Substitutions in a minibinder against acyl carrier protein

The binder covers a mostly helical surface of acyl carrier protein from an unclassified Aquabacter, where nonpolar side chains lie among acidic ones. Every structure here is computed, and every statement about binding is inferred from those models without measurement.

Target: MTTLSPGALRDWLVNYAATSLSMGKEDIPLDANFDTYGLDSVEVIVMAGVMEEAFEIEIDPSWFFDDPTINGVVAILGRRLAQEEEV

Starting binder: HRIRRSFSAERAKFREKLVQVIREVFREALKDFSAEEQNALGRPLADFIIELFRKYRRLLIDEGEDEEDLLEEVKDEVRDEVEEAVEEYRAQQ

Predicted complex (target, then binder):
Amino acid sequence: MTTLSPGALRDWLVNYAATSLSMGKEDIPLDANFDTYGLDSVEVIVMAGVMEEAFEIEIDPSWFFDDPTINGVVAILGRRLAQEEEV
Amino acid sequence: HRIRRSFSAERAKFREKLVQVIREVFREALKDFSAEEQNALGRPLADFIIELFRKYRRLLIDEGEDEEDLLEEVKDEVRDEVEEAVEEYRAQQ
């Protein structure tokens, strides 16, 4: 059973970034652009694909480049998931 | 019921290997490009990568394809797609 709350999405992204960068979860900024702390475009691309596969949701990669922060992506995903449930 | 748990673990392990292969190919293909060029290439390549995860998961799980053969195909597809994306990016500059 997959829970897609904004908090769960944030925790997943933080854990993924921390693991990818060998950093502590508390060191992953939520409002900094991915590339400022070492998560470059390659890692962002891979993260988007892994996230789509893991949650079985449809991801638009532009979401990760338009507002390239963890909070930005969580906000976009939250809006998209709410729209899909209402429709 | 042990079989269903084994399928889930197999998916996760394949996903990890797929990620490693993709990272290695991207790093090699893009090593001579600036950070700016790599960022500009990220968006079009992300659609390709998402479709790649869908395709190769299906081939592994549904078709029983050999994991190492699939990973070699991934290397070739990613390399070709990155090279094509770079050529289109440079043509527009």

Each round makes substitutions in the baseline, the best design so far, and is compared with it. Substituted residues belong to the binder, and the partners they touch belong to the target.

1. What follows from R27A and R57K? Arg27, in the first helix, forms a salt bridge with target Glu43, and Arg57, in the second, rests on Glu53. The pair is predicted to be harmless but no improvement, so the baseline stays. Lys57 still meets Glu53, while Ala27 has no steady partner, suggesting that its bridge is dispensable.

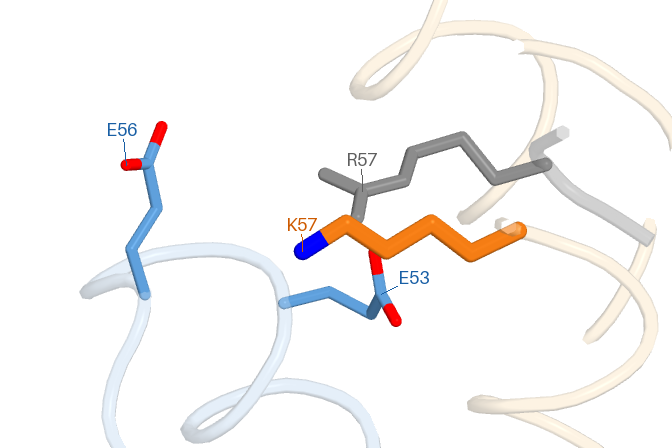
R57K beside target Glu53 and Glu56, with the old side chain gray, the new one orange and target residues blue. Each close-up shows one of several predicted models, with close polar atoms joined by dashes; a bond that most other predictions lack is treated as absent in the text.

2. What do R4E and G42I do? Arg4, in the first helix, has no steady contact, and Gly42, in the second, grazes target Ser41, Ile45 and Phe65. Together they are expected to help and are carried forward. Ile42 packs against Ser41 and Val42, plausibly filling space that glycine leaves empty. Glu4 stays off the interface, though neither substitution is tested alone.

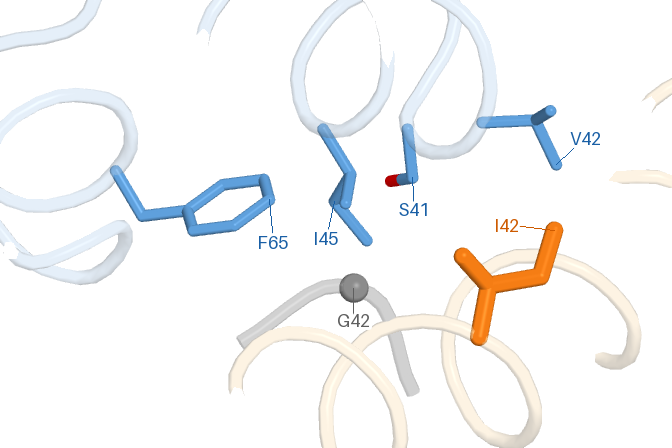
G42I with target Ser41, Val42, Ile45 and Phe65.

3. How do I50F and R54H fare in the second helix? Ile50 touches target Ala48 and Pro61, while Arg54 pairs with Glu52 and hydrogen-bonds to the Ile59 backbone. The combination is predicted to impair binding and is dropped. Phe50 reaches additional residues, including Gly49, but His54 makes only a hydrogen bond to Glu52. Either ring bulk or the lost charge could be responsible.

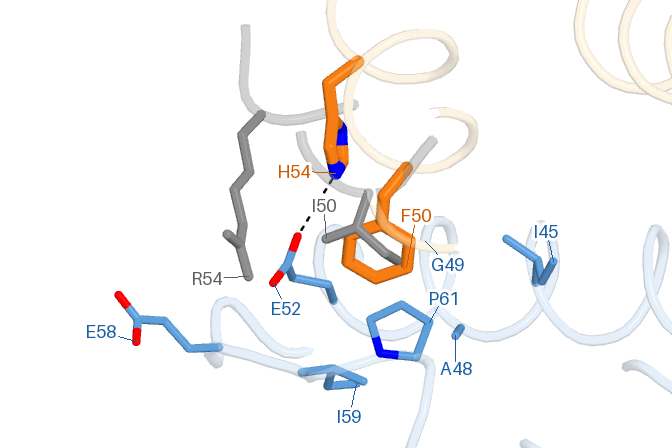
I50F and R54H near target Ala48, Gly49, Glu52, Ile59 and Pro61.

4. What about R23N with A46N? Arg23, in the first helix, pairs with target Glu43, and Ala46, in the second, sits against Ile45 and Pro61. These substitutions are expected to hurt badly and are discarded. No reliable binding pose emerges. Removing a salt bridge and pushing a polar amide against nonpolar residues could both contribute.

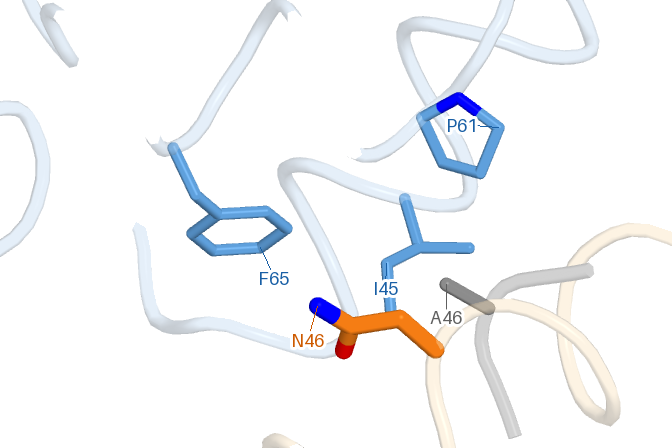
A46N with target Ile45, Pro61 and Phe65.

5. Does D32E matter? Asp32 lies in a binder loop without a steady target partner. The substitution is predicted to leave binding about the same and is not kept. Glu32 preserves the charge and likewise finds no partner.

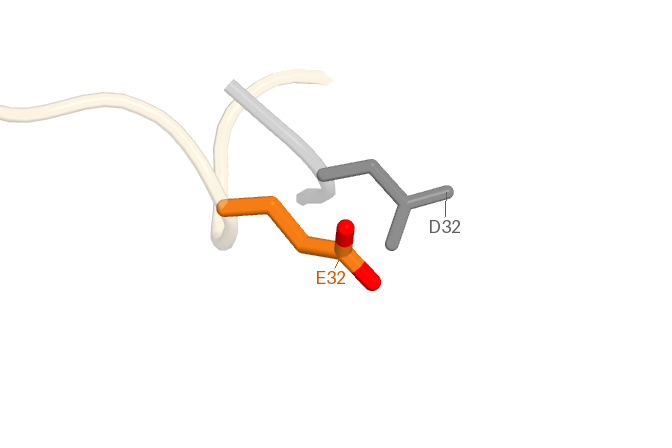
D32E, with no target residue near enough to draw.

6. What happens with I50L, where isoleucine touches target Ala48 and Pro61? Little change is expected, and the baseline stands. Leu50 keeps Pro61 and trades Ala48 for Glu52, as seems reasonable for a similarly sized nonpolar side chain.

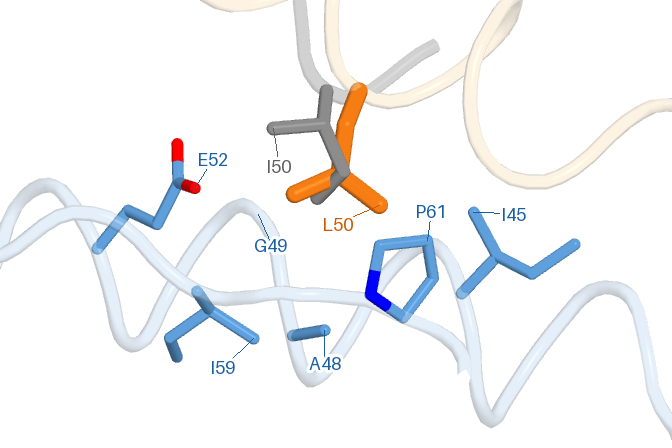
I50L among target Ala48, Glu52 and Pro61.

7. How does V19F affect the first helix, where Val19 contacts target Val46? It is predicted to be harmless, without earning a place. Phe19 reaches Val50 as well, but binder Arg11 loses its bridge to target Glu56, so gains and losses may cancel.

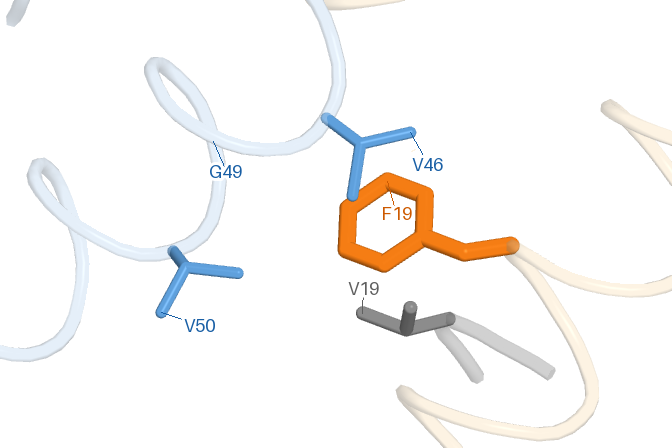
V19F beside target Val46 and Val50.

8. What comes of L52M, at a second-helix position with no steady target contact? It is expected neither to help nor to hurt, and Leu52 stays. Methionine is also nonpolar and makes no lasting contact either.

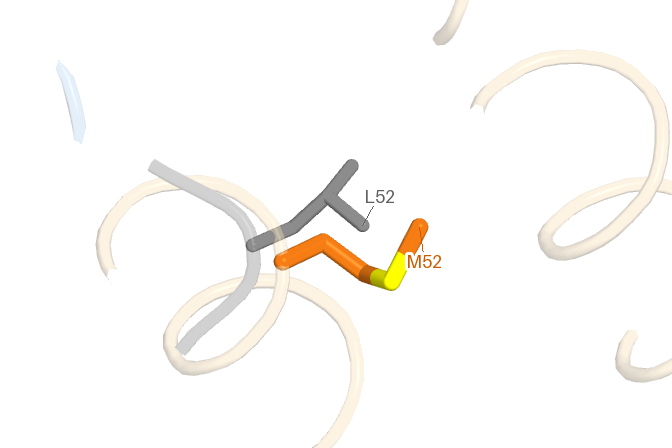
L52M, with no target residue within drawing range.

9. What if I50G removes the side chain that meets target Ala48 and Pro61? Predicted binding is about unchanged, and the baseline remains. Gly50 only brushes Glu52 and Pro61, so packing here appears to contribute little in this design.

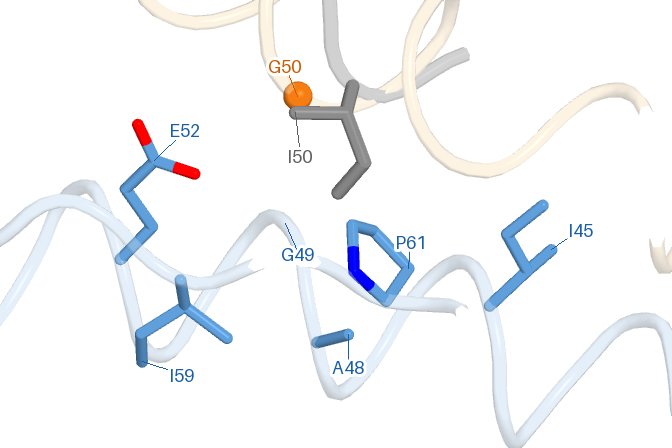
I50G near target Ala48, Glu52 and Pro61.

10. What does D47P do to the second helix, where Asp47 lies near the like charge of target Asp60? It is predicted to be neutral and is set aside. Pro47 packs against Pro61 and removes the repulsion, but proline's tendency to strain helices may offset this.

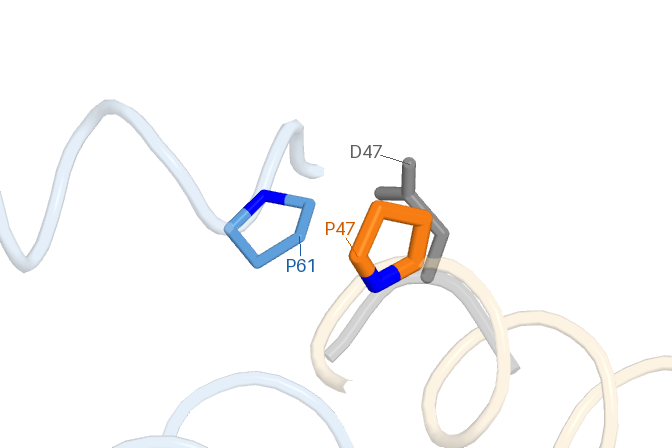
D47P next to target Pro61.

11. How does R54K compare, given that Arg54 pairs with target Glu52 and bonds to the Ile59 backbone? It is predicted to improve binding and joins the baseline. Lys54 still rests on Glu52 but forms its salt bridge with Glu58, and binder Arg11 gains a hydrogen bond to the target's Glu53 backbone. The slimmer cation may let the helices settle more favorably.

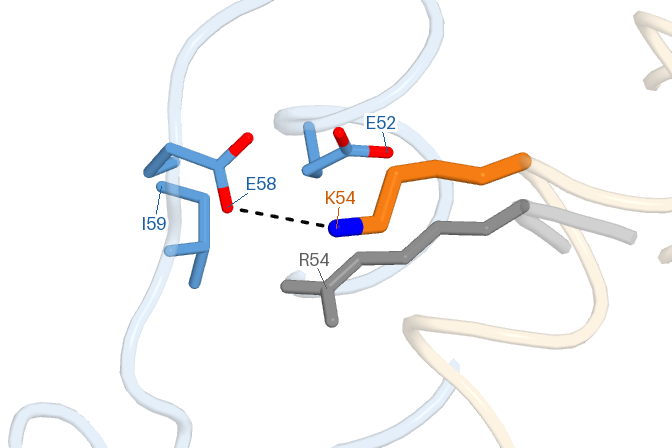
R54K with target Glu52, Glu58 and Ile59.

12. What follows from E36A and D47A in the second helix? Glu36 has no steady partner, while Asp47 now touches target Pro61 and remains near Asp60. The pair is expected to hurt and is dropped. Neither alanine holds a contact, the binder shifts, and its Arg11 loses the bridges to Glu53 and Glu56. The local contacts do not explain that shift.

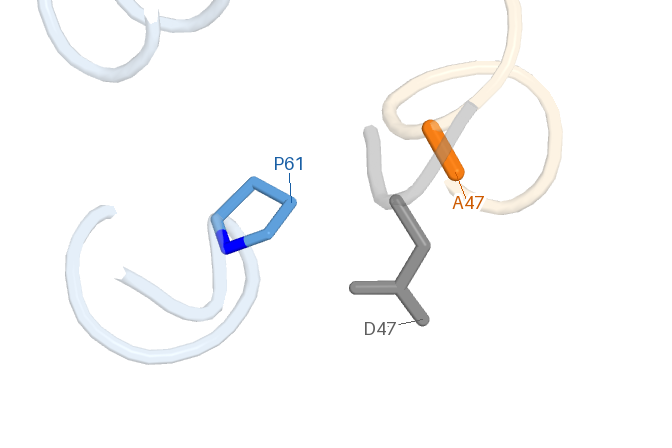
D47A beside target Pro61.

13. What do V19K, I50L, F53K and R57E do together? Val19 touches target Val46, and Ile50 meets Ala48, Glu52, Ile59 and Pro61. In the second helix, Phe53 covers Gly49, Val50 and Glu53, and Arg57 pairs with Glu53. The set is predicted to be helpful and becomes the baseline. Lys19 lies along Val42 and Val46 and bridges to Glu43, Lys53 bridges to Glu53, and Leu50 keeps Pro61. Glu57 sits near the like-charged Glu53. The new lysines may suit this acidic surface, but no single substitution can take the credit.

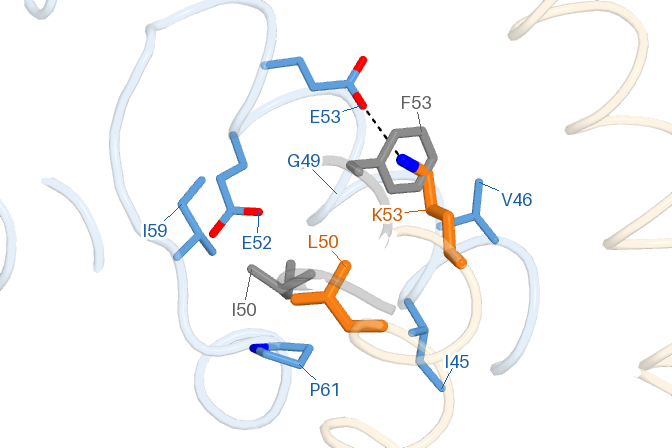
I50L and F53K with target Val46, Gly49, Glu53 and Pro61.

14. What is the effect of I49E, where second-helix Ile49 packs against target Ile45? It is predicted to be very harmful, and isoleucine stays. The model finds no dependable pose, probably because burying a carboxylate against a nonpolar side chain is costly, especially on an acidic target.

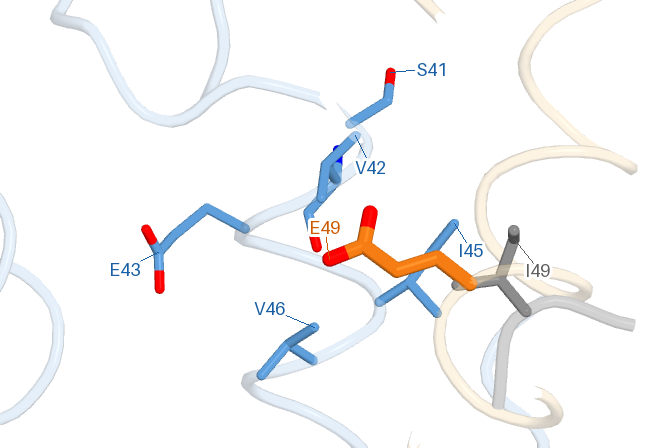
I49E laid onto the earlier design's pose, near target Val42, Ile45 and Val46.

15. Do D47E and E57D make a difference? Asp47 touches target Pro61 near Asp60, and Glu57 lies close to Glu53. The pair is predicted to impair binding and is not adopted. Both new residues keep the same neighbors and repulsions, so the contacts offer no clear explanation.

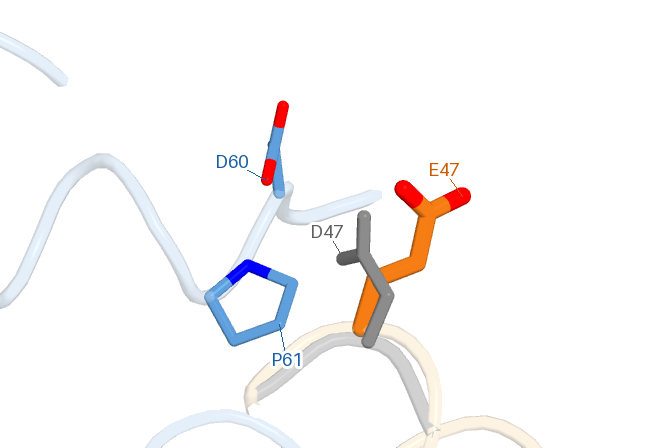
D47E with target Asp60 and Pro61.

16. How does A46W fare, at the alanine that meets target Ile45 and Pro61? It is expected to hurt severely and is discarded. No trustworthy pose is found. Tryptophan is probably too large for this close approach, and crowding could also apply to asparagine in round 4.

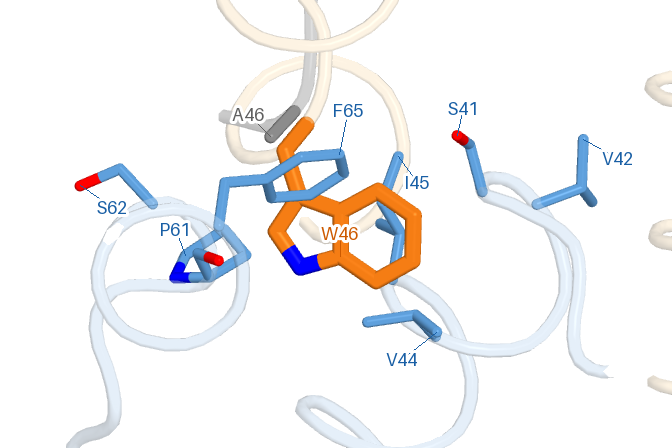
A46W laid onto the earlier design's pose, near target Ile45, Pro61 and Phe65.

17. What does K53F do, given that Lys53 touches target Val46 and Gly49 and pairs with Glu53? Restoring phenylalanine is predicted to improve binding, and it is kept. The ring packs against Val42 and Val46, while binder Leu50 gains contact with Gly49. Covering the valines appears to be worth more than the salt bridge, so round 13 may have gained despite Lys53.

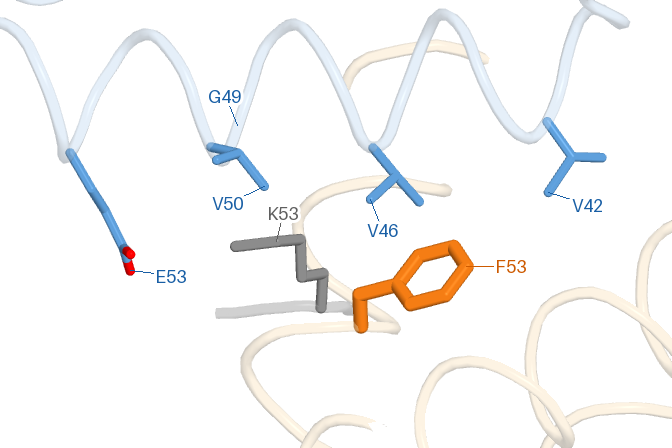
K53F with target Val42, Val46 and Glu53.

The best design comes from round 17 and carries R4E, V19K, G42I, I50L, R54K and R57E. It is predicted to bind far better than the start, with a confidently modelled interface.

Final binder: HRIERSFSAERAKFREKLKQVIREVFREALKDFSAEEQNALIRPLADFILELFKKYERLLIDEGEDEEDLLEEVKDEVRDEVEEAVEEYRAQQ

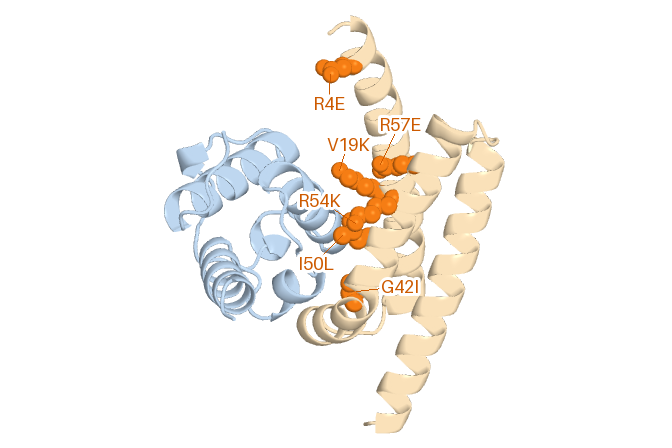
The final complex, with the target pale blue, the binder pale orange and side chains that differ from the start as orange spheres.

The predictions favor nonpolar cover for target Val42, Ile45, Val46, Pro61 and Phe65. On the binder, that means small Ala46, nonpolar Ile49 and aromatic Phe53, supported by Ile22, Phe26 and Ile42. Position 50 is more forgiving, accepting leucine or even glycine in an earlier baseline.

Around this patch, the models favor positive side chains. Binder Lys19 pairs with target Glu43, Arg23 with Asp40 and Glu43, Arg43 with Asp66, and Lys54 with Glu52 in the final pose. They argue against bulk at binder position 46, an acid at 49, and giving up the ring at 53 for a salt bridge.